Researcher: The target is the acyl carrier protein of Mycolicibacterium rhodesiae: MRYSTGSTPFLRPKPNNPNHTEGTTMETKALIQLDLVDWLIDRVAAYLNADPDTIETDKPFGDYGLDSVFALSLCTDLEYEFRILAEPTLAWDYPTIDDMAGHLTEDLGV

The starting design is a nanobody: DVQLQASGGGSVQAGGSLRLSCVASQNFSSSKGMGWYRQVPGSQRERVALIGDDYTHYAGSVEGRFTISRDNAKNSIYLQMNNLKPEDSAVYYCRARYKKIYWGQGTQVTVSS

Here is the predicted structure of the unmutated complex.
């Protein structure tokens, strides 16, 4: 089964890209992280039934009152949406949107 | 608190050009990304163009026709829109992410055929 619609829906090579570079470039990684941050904002807002514009990306999940149910559902959603296999401790180890997105994009390979 | 002021919308015939501007009240060095989004009534806002320190990105429907740029000294971003089409008609919003998301007021772009 093909997970993720391929990383290309988030990014497309510019017409002037002179080489078909394998792996993720710095520009590509930054755009993936930005998409992941936006997605995480939406997930936190949805779980809290809150306006996404009120979500602070440097605020710990525990300060919102988010619990292990959120953390586990997040791991499931990350696998479906991004093909990211997340450890169950992810939200504990990386307890803000910024921390989590930064960590997850480090694993994309450069 | 961050204020975003957008301007430059208007009416133009197909094939024409417009330039949108957005001024932020806070230094871009603390921003985690800025961009332009647009919304047609009855639809969600869609991403048009993004700019950060190390990247630019465009929606496929505008690539090659629109150019995002920024002037850090003026805390401003711009969207140069060339070869406009009727399907580009929308309300355009600038967006900045600092600790949280901020939106400017919309500016209407209307492209007549």
């Amino acid at each position: 089964m093909r997970y993720s619609t391929g990383s290309t829906p988030f990014l497309r090579p510019k017409p002037n890209n002179p080489n078909h570079t394998e792996g993720t470039t710095m520009e590509t990684k930054a755009l993936i992280q930005l998409d992941l941050v936006d997605w995480l904002i939406d997930r936190v807002a949805a779980y809290l039934n809150a306006d996404p514009d009120t979500i602070e990306t440097d605020k710990p999940f525990g300060d919102y009152g988010l619990d292990s149910v959120f953390a586990l559902s997040l791991c499931t959603d990350l696998e479906y949406e991004f093909r990211i296999l997340a450890e169950p401790t992810l939200a504990w180890d990386y307890p803000t949107i910024d921390d989590m997105a930064g960590h997850l994009t480090e694993d994309l390979g450069v | 608190d961050v204020q975003l002021q957008a301007s430059g919308g208007g009416s133009v015939q197909a094939g024409g050009s417009l330039r949108l501007s957005c001024v932020a009240s806070q230094n871009f060095s603390s921003s985690k990304g800025m961009g332009w989004y647009r919304q047609v009534p009855g639809s969600q806002r869609e991403r048009v163009a993004l700019i950060g320190d190390d990247y630019t990105h465009y929606a496929g429907s505008v690539e090659g026709r629109f150019t995002i740029s920024r002037d850090n000294a003026k805390n401003s971003i711009y969207l140069q829109m060339n070869n406009l089409k009727p399907e580009d008609s929308a309300v355009y919003y600038c967006r900045a992410r600092y600790k949280k998301i901020y939106w400017g007021q919309g500016t209407q772009v209307t492209v007549s055929s």

How does it sit?

Modeller: All structures and binding effects here are predicted by computer, not measured. Numbering runs sequentially along each chain, without an antibody scheme.

In the binder's CDR2, Y55 and H57 lie against the target helix bearing L31 and L34. Binder R47 and R95 pair with acids on that helix, while K32 and R97 pair with target D98. In CDR3, K99 forms a backbone-to-backbone hydrogen bond with target T57, and I101 rests on target I41. Framework W103 hydrogen-bonds to target D53.

Researcher: Binder K100, in CDR3, lies against target E56. What does K100V do?

Modeller: Predicted binding is reduced. Valine touches target T54 and E56, but the pose shifts and binder K99 loses a hydrogen bond to target T57. A short, uncharged side chain probably suits this acidic loop less well.

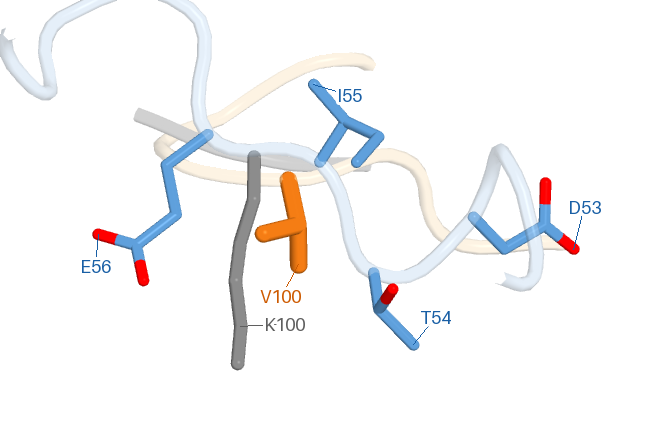
K100V beside target D53 to E56, with the old side chain gray, the new one orange and target residues blue. In every panel, a dashed line is a polar contact in that particular model; a bond that most other predictions lack is treated as absent in the text.

Researcher: Binder Y55 covers target E27, A30, L31 and L34, and binder I101 meets target I41. What about Y55M with I101L?

Modeller: The predicted effect is strongly negative, and no reliable pose emerges. Losing the broad aromatic ring may matter, but the two mutations cannot be judged separately.

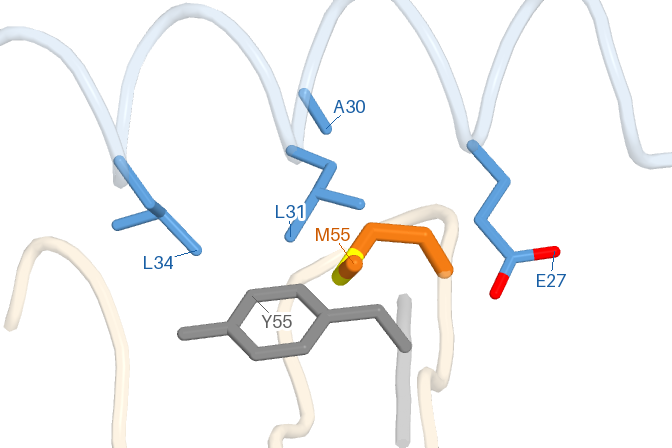
Y55M beside target E27, A30, L31 and L34.

Researcher: And I101V alone, at that contact with target I41?

Modeller: Predicted binding is essentially unchanged. Valine only grazes target I41 and D53, so some loss of packing seems tolerable. Isoleucine stays.

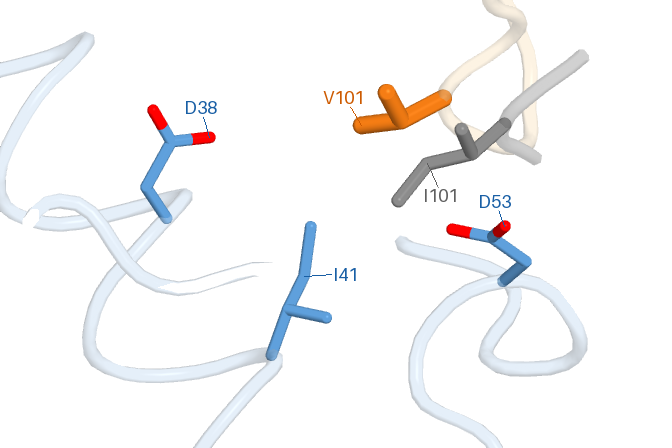
I101V beside target D38, I41 and D53.

Researcher: Binder K99 contacts target T57 and D58, and binder K100 touches target E56. How does K99F with K100V fare?

Modeller: Predicted binding is greatly reduced, with no dependable pose. The mutant removes two positive charges beside an acidic loop, which may be why it fares worse than K100V alone.

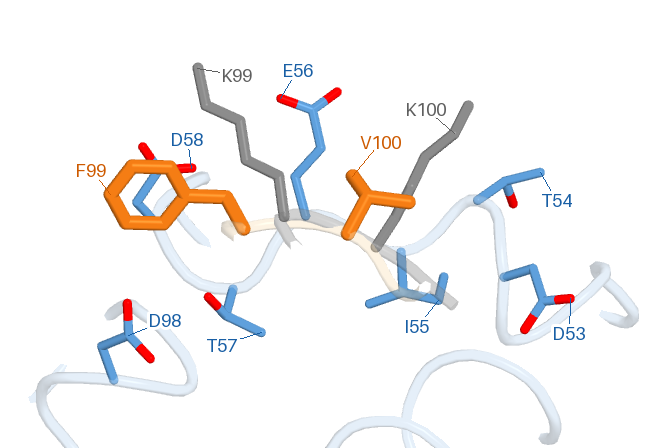
K99F and K100V beside target D53 to D58 and D98.

Researcher: G52, in CDR2, has no stable target contact. What happens with G52V?

Modeller: The predicted effect is about neutral, so glycine stays. Valine brushes target A30 and L34. Binder L50 takes over target L34 from binder Y55, and binder R47 loses its salt bridge to target D38, so gains and losses may cancel.

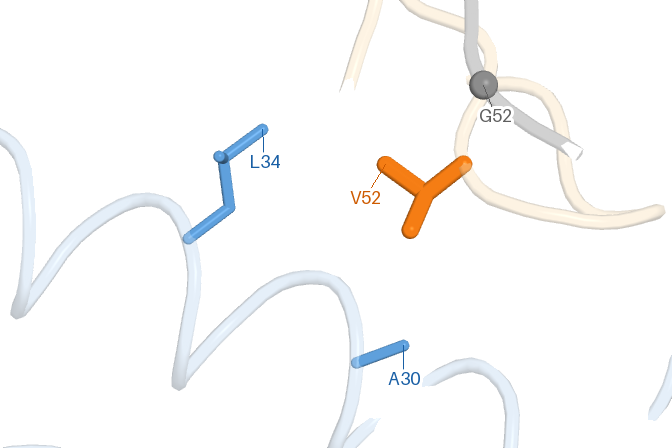
G52V beside target A30 and L34.

Researcher: Y98, in CDR3, only skims target T57. What about Y98R?

Modeller: Predicted binding is about unchanged, and the mutation is dropped. Arginine also hardly reaches the target. The pose shifts, and binder R97 trades target D98 for D38, with no evident net benefit.

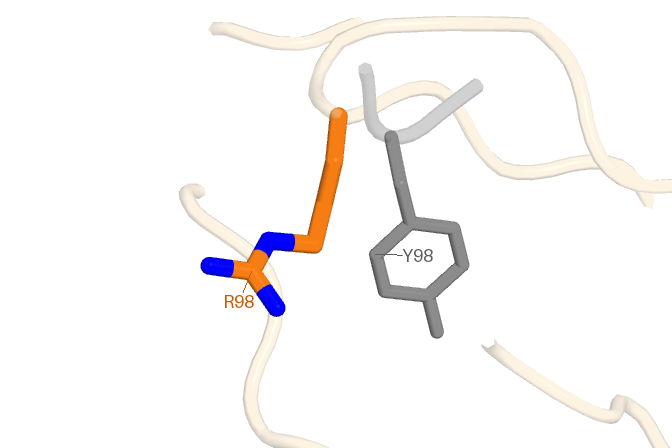
Y98R, with no target residue near enough to draw.

Researcher: Binder H57 rests on target L31, and binder K100 on target E56. What does H57D with K100R give?

Modeller: Predicted binding is improved, and this mutant becomes the working design. Both contacts persist, and R100 adds a hydrogen bond to the backbone of target D53, although binder R47 and R97 each lose a salt bridge. Arginine's reach and extra hydrogen-bond donors may help, but either mutation could be responsible.

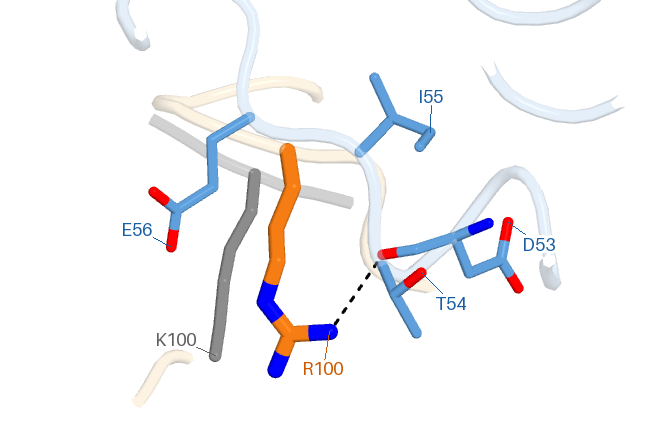
K100R beside target D53 to E56.

Researcher: L50, in CDR2, lightly touches target L31 and L34. R95, in CDR3, hydrogen-bonds to target Y3 and pairs with target D38. What about L50E with R95E?

Modeller: Predicted binding is sharply reduced, leaving no trustworthy pose. One new acid would face target D38 and the other a pair of leucines, so charge repulsion and burial of a charge are both plausible causes.

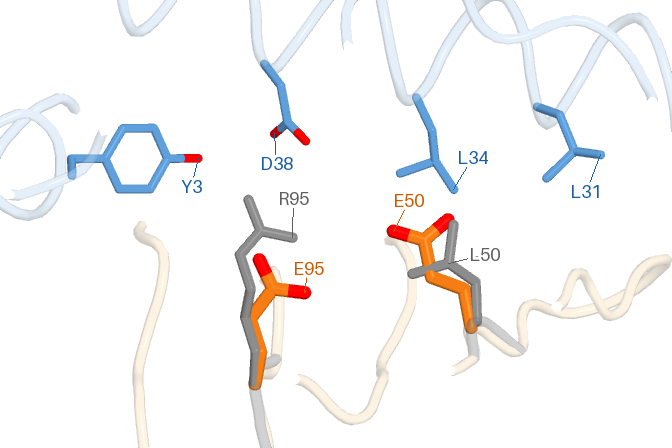
R95E and L50E, laid onto the earlier design's pose, beside target Y3, L31, L34 and D38.

Researcher: In the working design, R97 of CDR3 leans on target V37. What does R97K do?

Modeller: The predicted effect is negative. Lysine keeps that contact, hydrogen-bonds to target T57 and forms a salt bridge with target D98, so the contacts do not explain the loss.

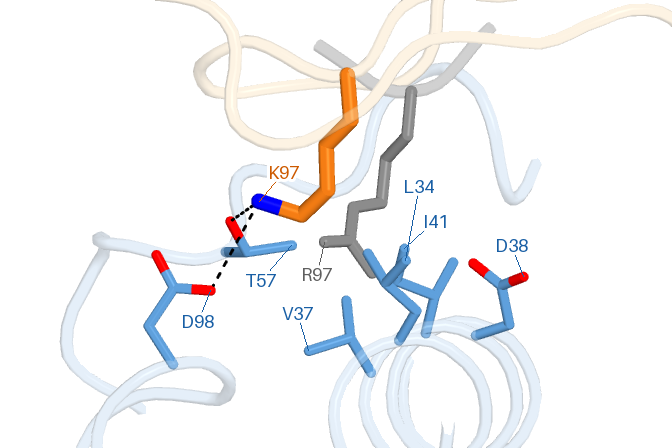
R97K beside target V37, T57 and D98.

Researcher: And R97H, at the same spot against target V37?

Modeller: This leaves predicted binding roughly unchanged, and arginine stays. Histidine gives up target V37 for a hydrogen bond to target T57, while binder L50 settles on target L34. Histidine is mostly neutral, which suggests a positive charge is dispensable here.

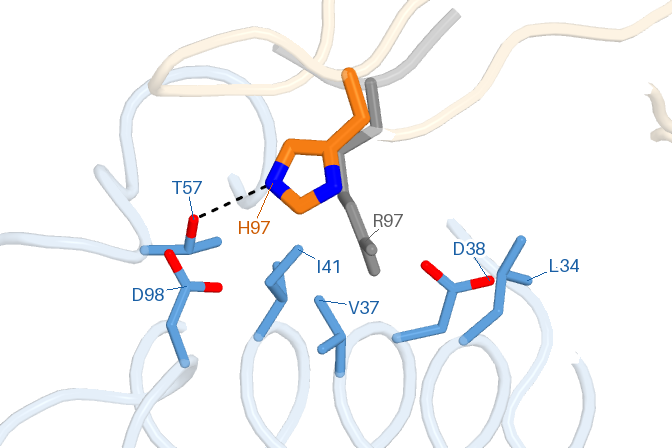
R97H beside target L34, V37 and T57.

Researcher: G33, in CDR1, makes no lasting contact, while binder R100 engages target D53 and E56. What about G33T with R100F?

Modeller: There is a large negative predicted effect, and the pose is uncertain. Phenylalanine lacks arginine's charge and hydrogen bonding, though replacing the glycine could also strain CDR1.

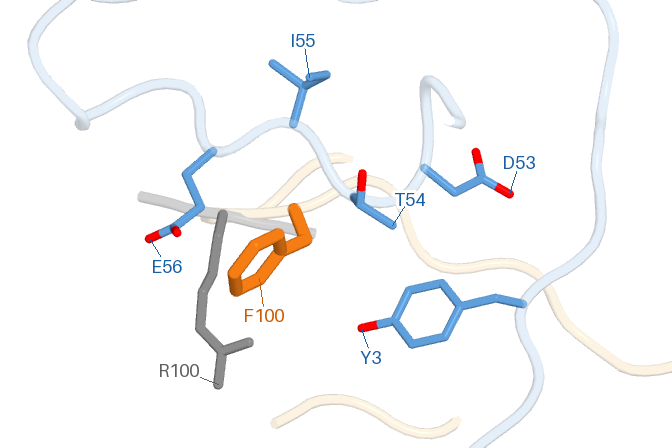
R100F beside target Y3 and D53 to E56.

Researcher: F28, also in CDR1, has no consistent contact with the target. How does F28I fare?

Modeller: The predicted effect is positive, and the mutation joins the working design. Isoleucine makes no stable contact either. Elsewhere, framework R45 and R47 gain backbone hydrogen bonds with target S4, binder R97 bonds to target T57, and binder R100 leaves target E56. The benefit is presumably indirect, perhaps through loop shape.

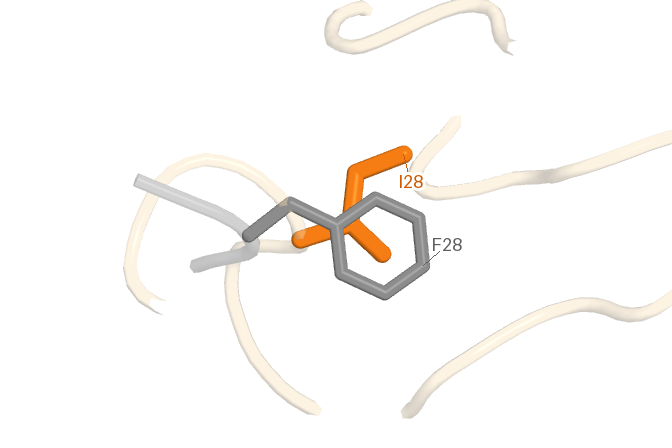
F28I, with no target residue near enough to draw.

Researcher: D54, in CDR2, just reaches target E27. What does D54N change?

Modeller: Predicted binding stays about level, so aspartate remains. Asparagine is just as peripheral, which may be why removing the charge matters little. Binder Y37 and R95 lose their contacts with target Y3.

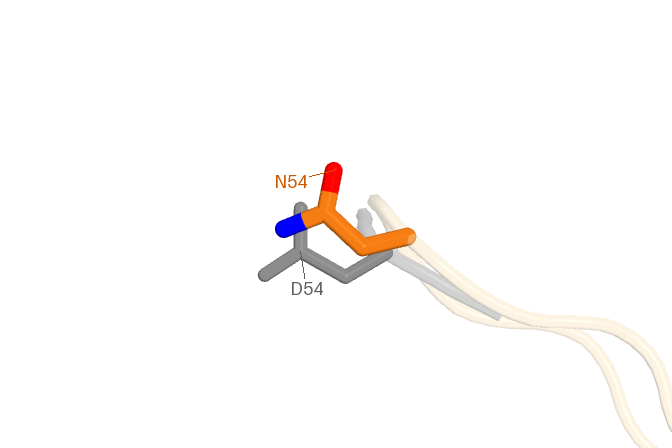
D54N, with no target residue near enough to draw.

Researcher: Binder R100 still hydrogen-bonds to the backbone of target D53. What about R100A?

Modeller: Predicted binding is greatly reduced. Alanine scarcely reaches target D53 and I55, and framework contacts with target Y3 and S4 are lost. This single mutation supports the inference that the position needs a long, positive side chain.

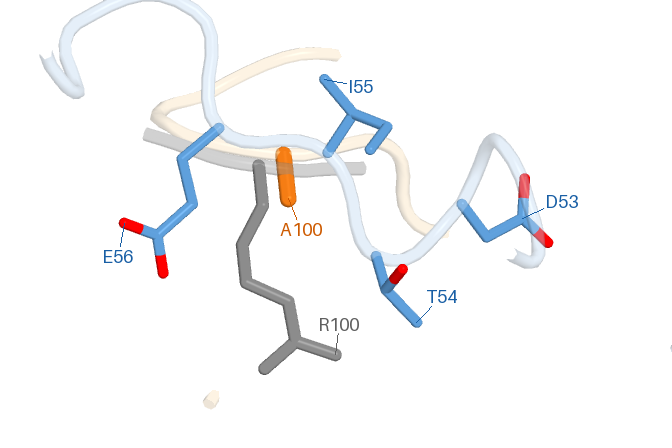
R100A beside target D53 to E56.

Researcher: Binder R97 now touches target V37, hydrogen-bonds to target T57 and pairs with target D98. What does R97L do?

Modeller: Predicted binding is improved, and the working design takes the leucine. Of those contacts it keeps only target V37. Binder K32 gains a hydrogen bond to target T57 and binder W103 one to target Y3, while other framework contacts with target Y3 and S4 are lost. A nonpolar side chain probably suits V37, with K32 covering the polar partners.

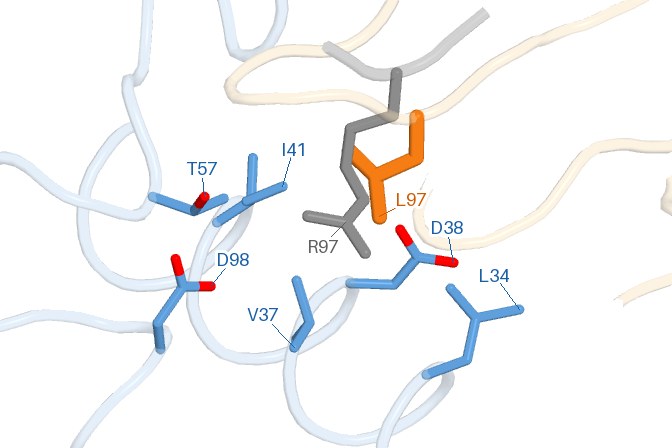
R97L beside target L34, V37, T57 and D98.

Researcher: Binder G52 still lacks a stable contact. What does G52V do in this background?

Modeller: Predicted binding is about unchanged, and the mutation is not kept. Valine now sits against target L31 and L34, and binder L50 and L97 add packing on that patch. The contacts do not explain why no gain follows.

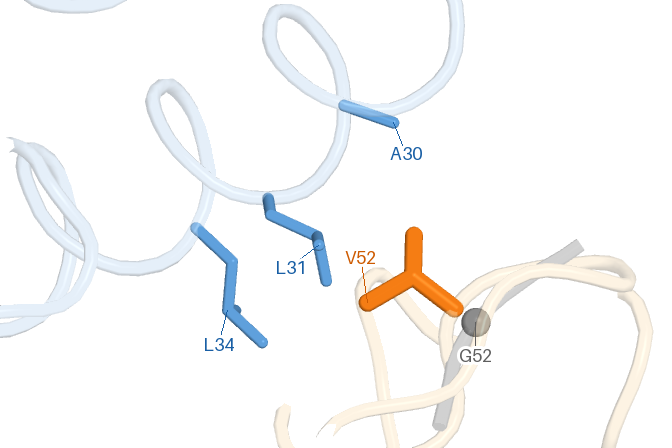
G52V beside target A30, L31 and L34.

Researcher: Which design is best overall?

Modeller: The one carrying F28I, H57D, R97L and K100R: DVQLQASGGGSVQAGGSLRLSCVASQNISSSKGMGWYRQVPGSQRERVALIGDDYTDYAGSVEGRFTISRDNAKNSIYLQMNNLKPEDSAVYYCRALYKRIYWGQGTQVTVSS

Its predicted binding is greatly improved over the start, and its interface is modelled with confidence. In this complex, binder D57 forms a salt bridge with target K14, and binder R100 forms one with target E56.

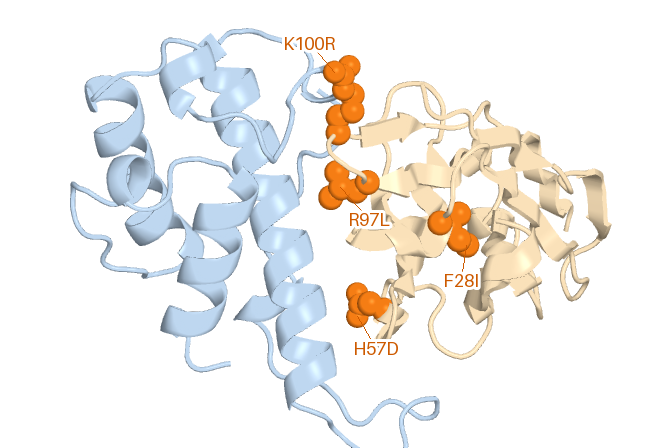
The whole final complex, with the target pale blue, the binder pale orange and side chains that differ from the start as orange spheres.

Researcher: So what does this target want from a binder?

Modeller: The predictions favor nonpolar packing flanked by positive charge. Binder Y55 and L50 cover the patch around target L31 and L34, while binder L97 and I101 meet target V37 and I41. Binder K32, R47, R95, K99 and R100 pair with target D98, D35, D38, D58 and E56, respectively, and the K99 backbone holds target T57.

The clearest predicted preferences in the binder are a long, positive side chain at 100, leucine over arginine or lysine at 97, and isoleucine over phenylalanine at 28, away from the interface. Valine is tolerated at 52 and 101 but adds nothing. The predictions argue against small nonpolar residues at 100. They also caution against acids at 50 and 95 and against replacing Y55 or K99, though that evidence comes only from double mutants.